The target is a DUF2188 domain-containing protein from Micromonospora.

Target sequence: MVKGDIDTYHEDGQWKTRPEGNQQASSTHDAKDEAQARGREMAVDRGVEHVIKKQDGTIGEKNTYPRSRDPRDIKG

Starting antibody Fv, with its heavy (H:) and light (L:) chains each numbered sequentially: VH: EVQLQQSGAELVRPGALVKLSCKASGFTFTNYSIHWVKQRPEQGLEWIGRIFPSDGLIIYDPKFQGKASITADTSSNTAYLQLSSLTSEDTAVYYCARLKLSGGSLAFAYWGQGTSVTVSS VL: DIQMTQSPASLSVSVGETVTITCRASENIGKYLAWYQQKQGKSPQLLVYAASKLADGVPSRFSGSGSGTQYSLKINSLQSEDFGNYYCQHTRYGLPYTFGGGTKLEIK

Co-folded model of the target and the binder:
């Protein structure tokens, strides 16, 4: 993970978002989909990657915004 | 209970400046962006911009660049909308709103009651 | 920016009728589409999010559909409380969240 990228992860029974390199979470949510939506807002606004981790800490999803738009957010 | 309580109505002269407030309660203020929406009679709803209180990052619709200034104070859980160089085009009701983040989409589930701004000569 | 074209601008209909309001986006918005109802003198209220999901407490006579650039709100068996203004809005990440021009639904 690159400093400044946004992580969405599970810790202590909650889902959190944090820029990589920060000590504290920027937001904390009970539900994964809320933390993931918040983290995507941050990543898109900053033009950085968004890494979504599984509960076991492994990477589940990684989305890239700084070079080209990831079309997965358009699929529907 | 999520609540967004907005400041009272404003009657102002052209060229003046006004600062509107939106006090949040019932949720962790820094977890959500706060959005501002303008409604002129017969013009419908216009999205002005948003702020993320946790880091102060602000996004504006280009139409409001230079007109609107959005800020937030995390110590009082309050977002602000400042409008400068007021003209009759700024006469409107201004809403603050918060997104629903759950369910895989973004939508404004929570709205303030609105603040009426009247610009008259 | 994404332009949202909403039609019709107004409808005059009777209680019990079924209406459809449409909203076209100038670009693919990937079902990041919401519908709002606004009564005179009130704040907007969320009806539909994610194009087709009903907000809590919204009667099942409301339904949303669509994908890509074309979206619709359908109201079956109109009730007297359904008259008012309706707006679509896109919420595609990273763009201004623009609204459609609105539809005024009036009693005939």
């Amino acid at each position: 993970m690159v400093k400044g990228d946004i992580d969405t992860y599970h810790e202590d029974g909650q889902w959190k978002t944090r820029p990589e390199g920060n000590q504290q979470a920027s937001s904390t949510h009970d539900a994964k989909d809320e933390a993931q939506a918040r983290g995507r807002e941050m990543a898109v606004d900053r033009g950085v990657e968004h890494v979504i981790k599984k509960q076991d800490g492994t990477i589940g999803e990684k989305n890239t915004y700084p070079r080209s738009r990831d079309p997965r957010d358009i699929k529907g | 209970e999520v609540q967004l309580q907005q400041s009272g109505a404003e009657l102002v002269r052209p060229g003046a400046l006004v600062k509107l407030s939106c006090k949040a309660s019932g949720f962790t203020f820094t977890n959500y962006s706060i959005h501002w929406v303008k409604q002129r009679p017969e013009q419908g709803l216009e999205w002005i911009g948003r702020i993320f209180p946790s880091d102060g990052l602000i996004i504006y619709d280009p139409k409001f660049q230079g007109k609107a200034s959005i800020t937030a104070d995390t110590s009082s859980n309050t977002a602000y909308l400042q409008l400068s160089s007021l003209t009759s085009e700024d006469t409107a009701v201004y809403y603050c709103a918060r997104l629903k983040l759950s369910g895989g989409s973004l939508a404004f589930a929570y709205w303030g009651q609105g603040t009426s701004v009247t610009v008259s000569s | 920016d994404i332009q949202m074209t909403q039609s019709p601008a107004s409808l005059s209909v009777s209680v019990g009728e079924t209406v459809t309001i449409t909203c076209r986006a100038s670009e693919n918005i990937g079902k990041y589409l919401a519908w709002y109802q606004q009564k005179q003198g009130k704040s907007p209220q969320l009806l539909v999010y994610a194009a087709s999901k009903l907000a809590d407490g919204v009667p099942s006579r409301f339904s949303g559909s669509g994908s890509g650039t074309q979206y619709s709100l359908k109201i079956n068996s109109l009730q007297s409380e359904d008259f008012g203004n309706y707006y679509c809005q896109h919420t595609r990440y990273g763009l201004p969240y623009t609204f459609g021009g609105g539809t005024k639904l009036e009693i005939k």

Every structure and binding outcome here comes from computation, not measurement.

Problem: If we swap in H:L106I in CDR-H3 and L:Y93R in CDR-L3, does the binder hold the target any differently?

Solution: Yes, its predicted hold is weaker. One replacement moves a side-chain branch, and the other trades an aromatic ring for a positive charge. Neither this variant nor its parent, the starting design, can be placed reliably on the target, so we cannot blame a particular contact.

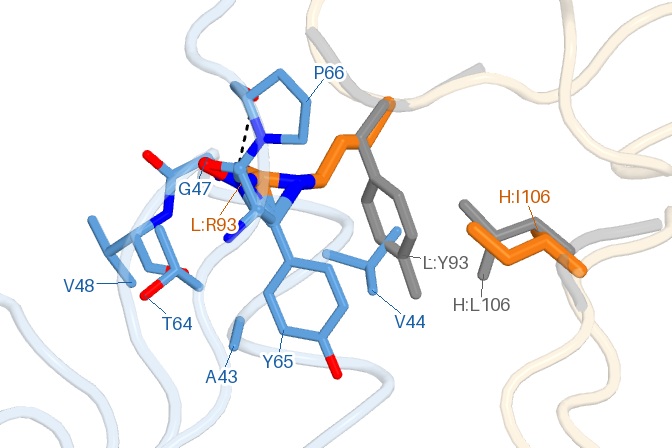
L:Y93R and H:L106I near target V44, Y65 and P66, with the old binder laid onto the new pose, old side chains gray, new ones orange and target residues blue. Each close-up shows one of several predicted models, with close polar atoms joined by dashes; only those that persist from model to model count as bonds in the text.

Problem: Is the H:L101A variant, in CDR-H3, a better binder than the parent?

Solution: No, it is predicted to be a poorer one. Alanine removes most of leucine's nonpolar surface, but with both poses uncertain, we cannot say what that surface touches.

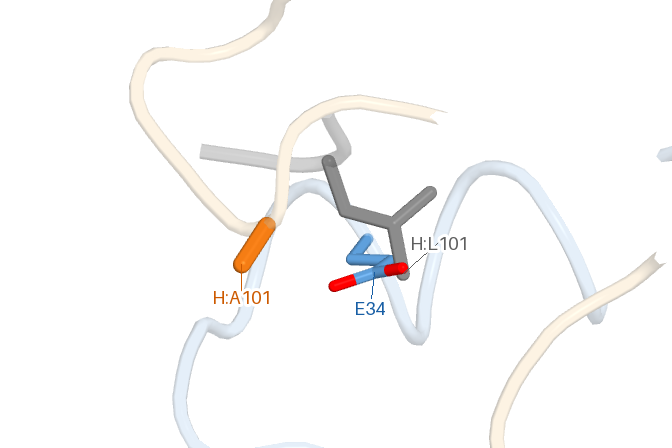
H:L101A near target E34, with the old binder laid onto the new pose.

Problem: Is H:S54A, in CDR-H2, a gain or a loss for binding?

Solution: A predicted loss. The replacement removes a hydroxyl that could form hydrogen bonds, though neither model is dependable enough to identify a partner.

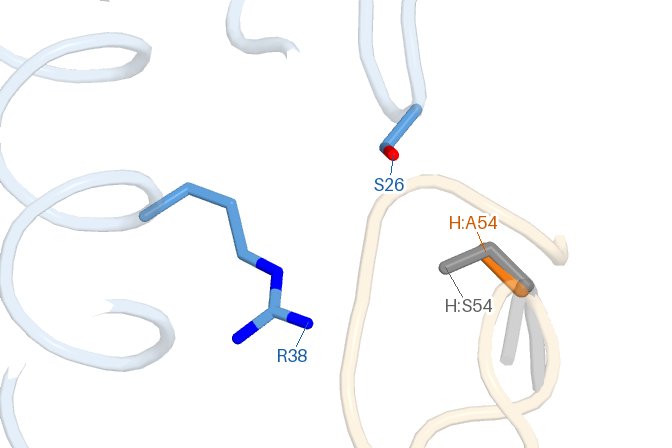
H:S54A with target S26 and R38.

Problem: Could H:S102L, in CDR-H3, cost the binder some of its grip?

Solution: Yes, the computed grip loosens. A small polar residue becomes a larger, greasy one, and the binding mode remains too uncertain to explain the loss.

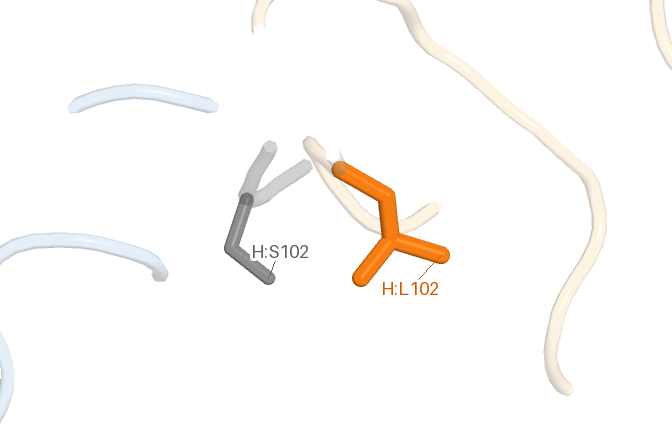
H:S102L, with the old binder laid onto the new pose and no target residue close enough to draw.

Problem: Does H:N31R, in CDR-H1, tend to improve or spoil binding?

Solution: It tends to spoil it in the prediction. Arginine brings length and charge in place of a compact amide, but no trustworthy pose emerges to show why that hurts.

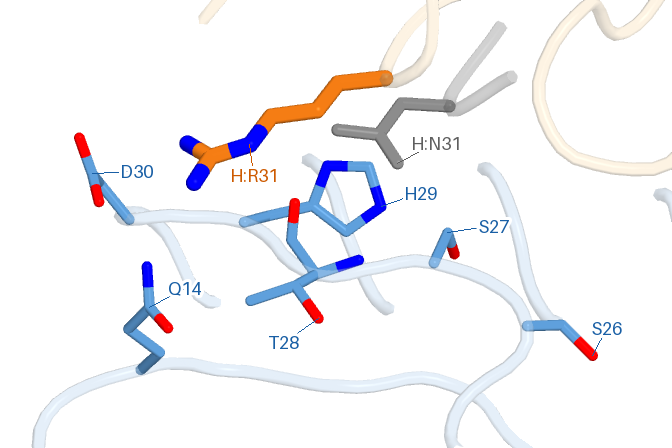
H:N31R with target S26, S27, T28 and H29.

Problem: If we swap in H:L101I, in CDR-H3, does the hold change?

Solution: Yes, the modelled hold weakens. Isoleucine keeps leucine's size and branches closer to the backbone. Since alanine also does worse, leucine's particular shape may matter, although there is still no reliable pose to check. The starting design remains the parent.

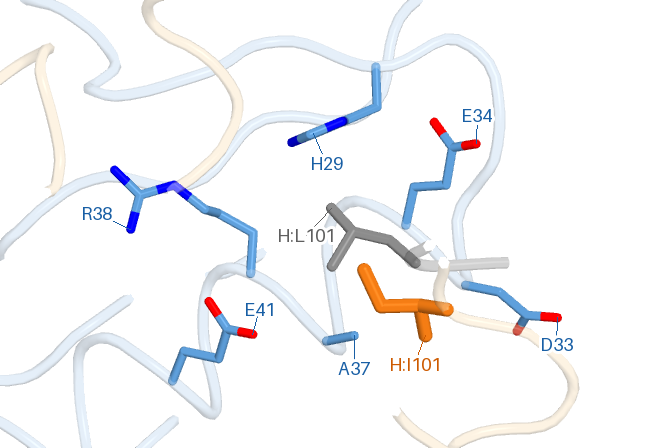
H:L101I with target E34, A37 and R38.

Problem: Does H:L99E, in CDR-H3, make a better binder than the parent?

Solution: Yes, a far better one by prediction. With leucine the binder has no well-defined placement, whereas H:E99 forms a salt bridge with R38 on the target's helix. Leucine cannot offer arginine a countercharge, so the new pairing plausibly anchors the complex. This variant becomes the parent.

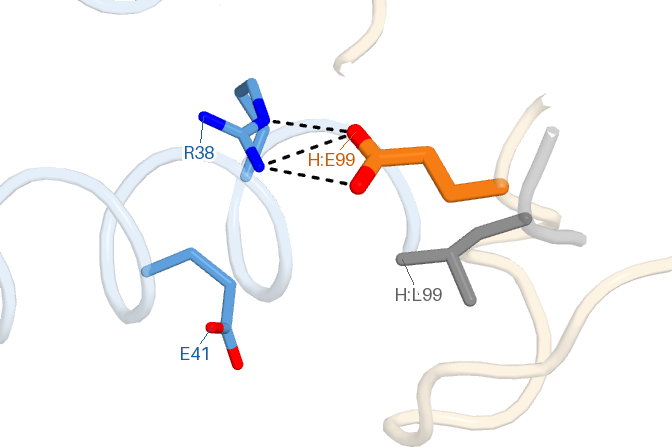
H:L99E with target R38 and E41.

Problem: Does L:Y93K, in CDR-L3, count as a gain or a loss?

Solution: A large predicted loss. The tyrosine rests against target R40, V44 and Y65. Lysine keeps V44 and forms a salt bridge with target E41, but gives up R40 and Y65. L:Y32 gains a hydrogen bond to target R40, while L:Y97 loses its bond to E41 and H:I59 leaves target D45. A thin, charged chain seems a poor substitute for a broad ring here.

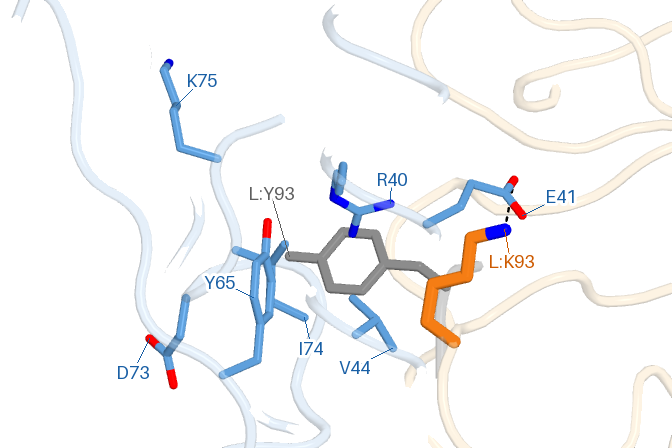
L:Y93K with target R40, E41, V44 and Y65.

Problem: Could L:Y32R in CDR-L1, together with L:R92L in CDR-L3, cost some grip?

Solution: Yes, the predicted grip loosens. The old residues only graze target R40 and D70, respectively. Now L:R32 hydrogen-bonds to the backbone of target R72 and lies against I74, L:L92 meets target R69, and L:K31 reaches target D73.

However, H:L106 loses contact with target E41, and H:E99 sits close to that same negative residue. Repulsion and lost packing at the helix may outweigh the gains along the target's loop, though we cannot separate the two replacements.

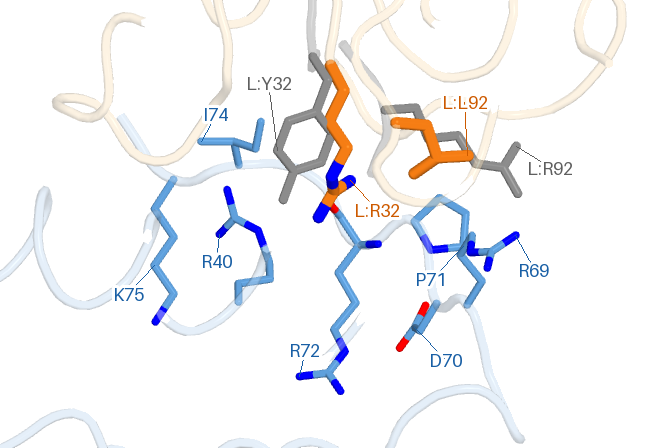
L:Y32R and L:R92L with target R40, R69, R72 and I74.

Problem: Is L:L95V, in CDR-L3, likely to improve or spoil binding?

Solution: It is predicted to spoil it. Leucine just brushes target R69, and the shorter valine makes no lasting contact. Again H:L106 leaves target E41 and H:E99 comes near it, suggesting that a small change at the edge can disturb the center.

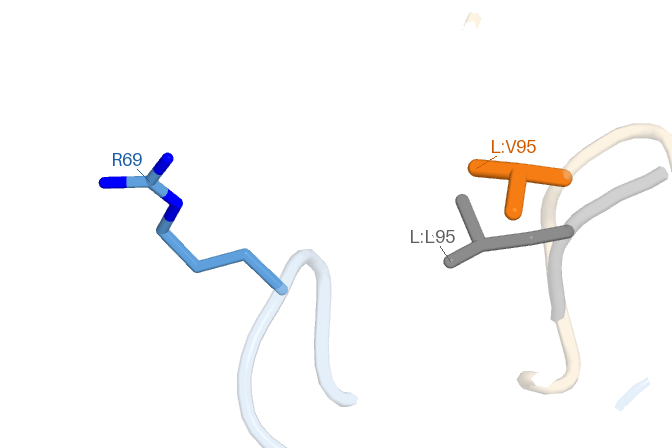
L:L95V with target R69.

Problem: If we put H:F52W into CDR-H2, does the binder hold on differently?

Solution: Yes, it is expected to hold on far more weakly. Phenylalanine nestles against target S26, R38 and M42, where strand and helix meet. With tryptophan, the model no longer places the binder reliably. The larger ring system probably does not fit beside R38, the partner of H:E99.

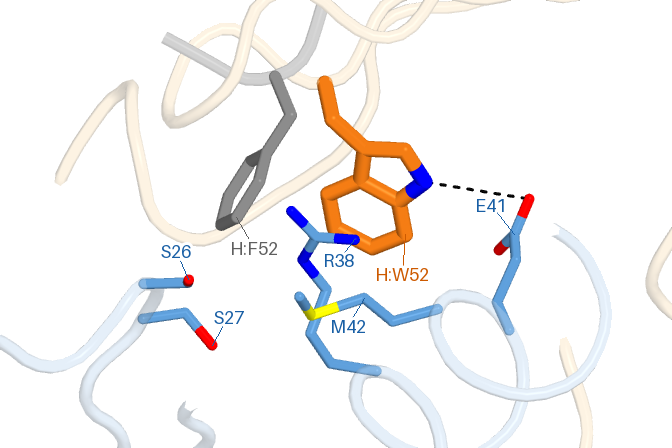
H:F52W with target S26, R38 and M42.

Problem: Is L:Y93R on its own, in CDR-L3, a better binder than the current parent?

Solution: No, it is a far poorer one in the model. Arginine keeps tyrosine's contacts with target R40 and V44 and adds salt bridges to E41 and D73. But it loses target Y65 and puts a positive charge beside R40, while H:L106 comes away from E41. As with lysine, new salt bridges apparently cannot pay for the missing ring.

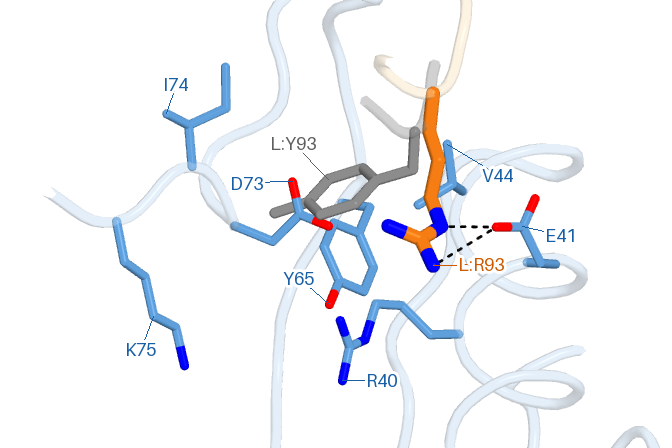
L:Y93R with target R40, E41, Y65 and D73.

Problem: Are H:L57I in CDR-H2 and H:S102K in CDR-H3, taken together, a gain or a loss?

Solution: A predicted gain. Leucine touches target D45, and isoleucine extends that contact to R46. H:S102 skims target D33, while lysine lightly touches both D33 and E34, an acidic patch that should suit its charge.

Elsewhere, L:E27 meets target R69 and L:R92 hydrogen-bonds to the backbone of target S68, although H:Y32 loses its hydrogen bond to target E34. Neither replacement can take the credit alone, and both go into the new parent.

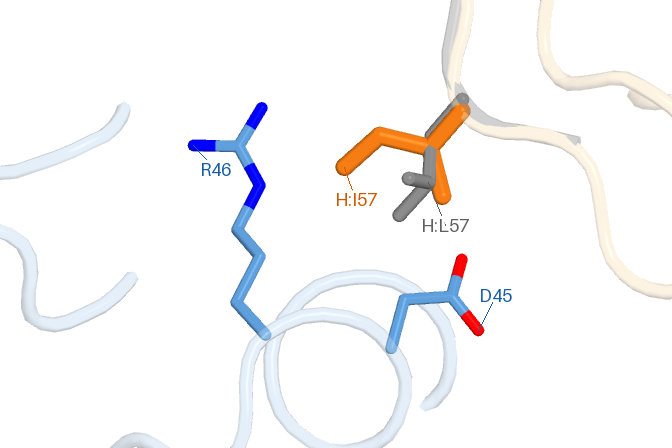
H:L57I with target D45 and R46.

Problem: Could H:A107S, in CDR-H3, weaken the grip?

Solution: No, the computed grip tightens. Neither alanine nor serine makes steady contact with the target, so the contacts do not explain the gain. The added hydroxyl might help support the loop's shape, but that is a guess. The parent now carries H:S107 too.

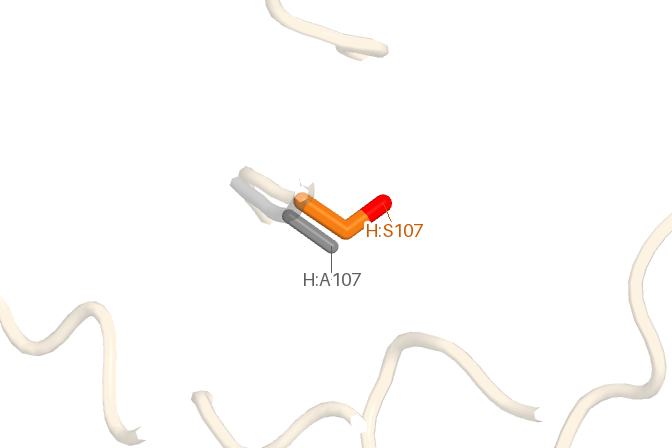
H:A107S, with no target residue close enough to draw.

Problem: Do H:S105T in CDR-H3 and L:G30E in CDR-L1 tend to improve or spoil binding?

Solution: They seem to do neither, with predicted binding about level. Threonine grazes target A37 and R40 just as serine does. The glutamate brushes target R69, where glycine has no stable contact. Meanwhile L:E27, L:N28 and L:K31 lose their packing against target R69, P71 and G76, respectively. We keep the parent.

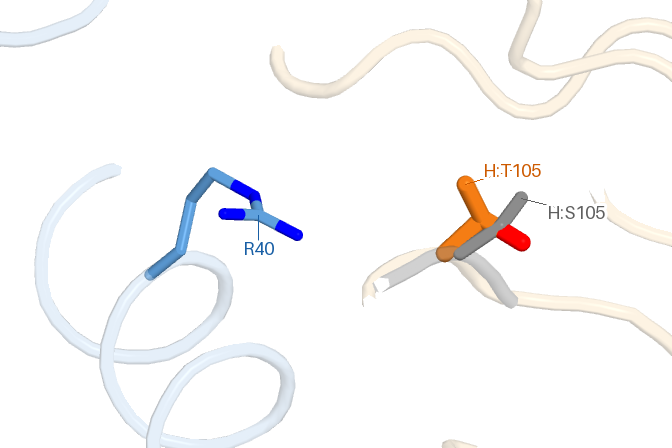
H:S105T with target R40.

Problem: If we introduce H:G104V in CDR-H3, is the hold any different?

Solution: Yes, the predicted hold is much weaker. Glycine hydrogen-bonds through its backbone to target R40, whereas valine makes only glancing contact and the pose shifts. H:R50 now lies against target E41, but H:L106 leaves it and H:E99 comes close to its like charge. L:E27 also loses its packing and salt bridge with target R69. The loop probably needs glycine's small size or flexibility to present its backbone.

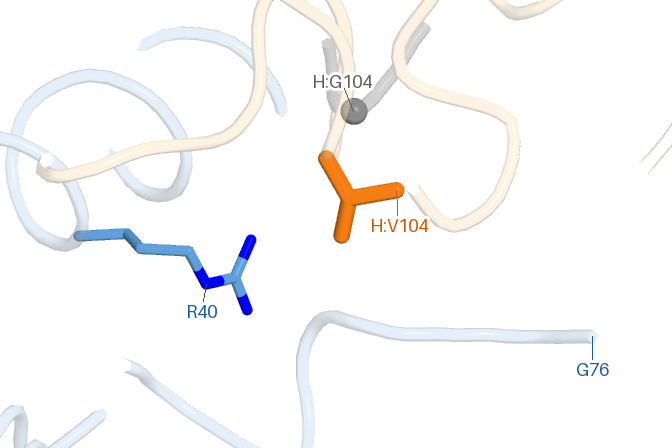
H:G104V with target R40 and G76.

Problem: Does H:I57H, in CDR-H2, give a better binder than the parent?

Solution: No, a far poorer one is predicted. Histidine keeps target D45 but loses R46, and the binder shifts. H:R50 picks up target E41 and H:F52 picks up S26, while L:E27, L:N28 and L:K31 lose their packing along the target's loop. Leucine also lacks the R46 contact, so that loss may not be the whole story. A flat, polar ring likely sits less well here than an aliphatic chain.

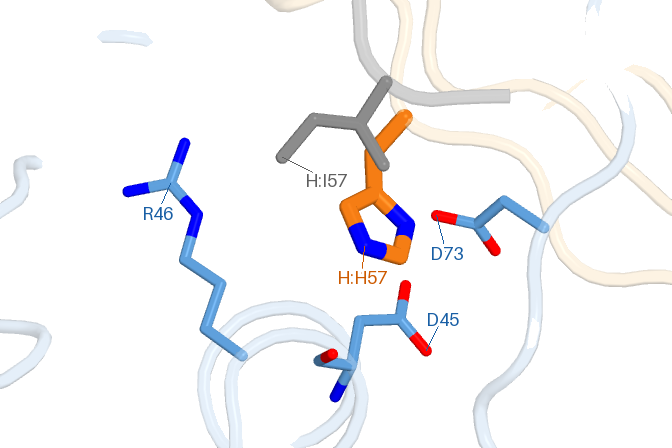
H:I57H with target D45, R46 and D73.

Problem: Is L:Y93W, in CDR-L3, a gain or a loss for binding?

Solution: Seemingly a wash, according to the prediction. Tryptophan preserves tyrosine's contacts with target R40, V44 and Y65, adds D73 and I74, and hydrogen-bonds to the backbone of P66. Possibly offsetting this, L:N28 leaves target P71 and L:R92 loses its bond to target S68. Set beside lysine and arginine, the result suggests that an aromatic ring is what matters here. The parent stays.

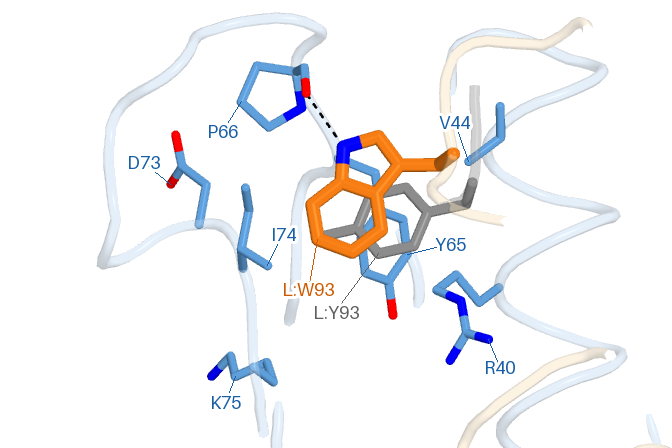
L:Y93W with target R40, V44, Y65 and P66.

The best design overall carries H:L57I, H:L99E, H:S102K and H:A107S. It has a confidently modelled interface and is predicted to bind far better than the start.

Final sequence: VH: EVQLQQSGAELVRPGALVKLSCKASGFTFTNYSIHWVKQRPEQGLEWIGRIFPSDGIIIYDPKFQGKASITADTSSNTAYLQLSSLTSEDTAVYYCAREKLKGGSLSFAYWGQGTSVTVSS VL: DIQMTQSPASLSVSVGETVTITCRASENIGKYLAWYQQKQGKSPQLLVYAASKLADGVPSRFSGSGSGTQYSLKINSLQSEDFGNYYCQHTRYGLPYTFGGGTKLEIK

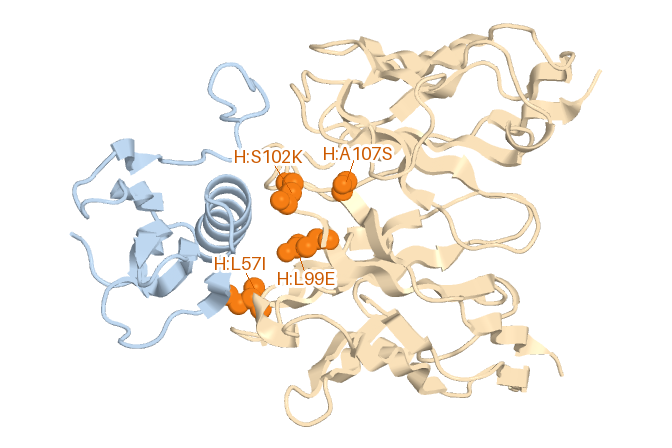
The final complex, with the target pale blue, the binder pale orange and the side chains that differ from the start as orange spheres.

The predictions favor a binder built around the target's helix. The clearest gain comes from an acid at H:99 paired with target R38, a residue also contacted by H:S33, H:F52 and H:L101. Target E41 is met by H:L106 and a hydrogen bond from L:Y97, and several weaker variants lose one of these contacts or bring H:E99 near E41.

Along that helix, the models prefer phenylalanine at H:52 against target R38 and M42, glycine at H:104 for its backbone bond to R40, and tyrosine or tryptophan at L:93 across R40, V44 and Y65. An aliphatic residue suits H:57 beside target D45 and R46, which form salt bridges with H:R50 and H:D55, respectively. Lysine at H:102, by target E34, is supported only alongside H:I57, and serine at H:107 helps without a steady target contact.

At the edges, the polar H:N31 and H:S54 hydrogen-bond to the backbone of the target's strand. The light chain holds the target's loop through the salt bridge from L:E27 to R69 and backbone hydrogen bonds involving L:Y32, L:R92 and L:G94.

The predictions argue against extra bulk at H:52 or H:104, histidine at H:57, a shorter side chain at L:95 and a positive charge in place of the ring at L:93, even when it brings new salt bridges.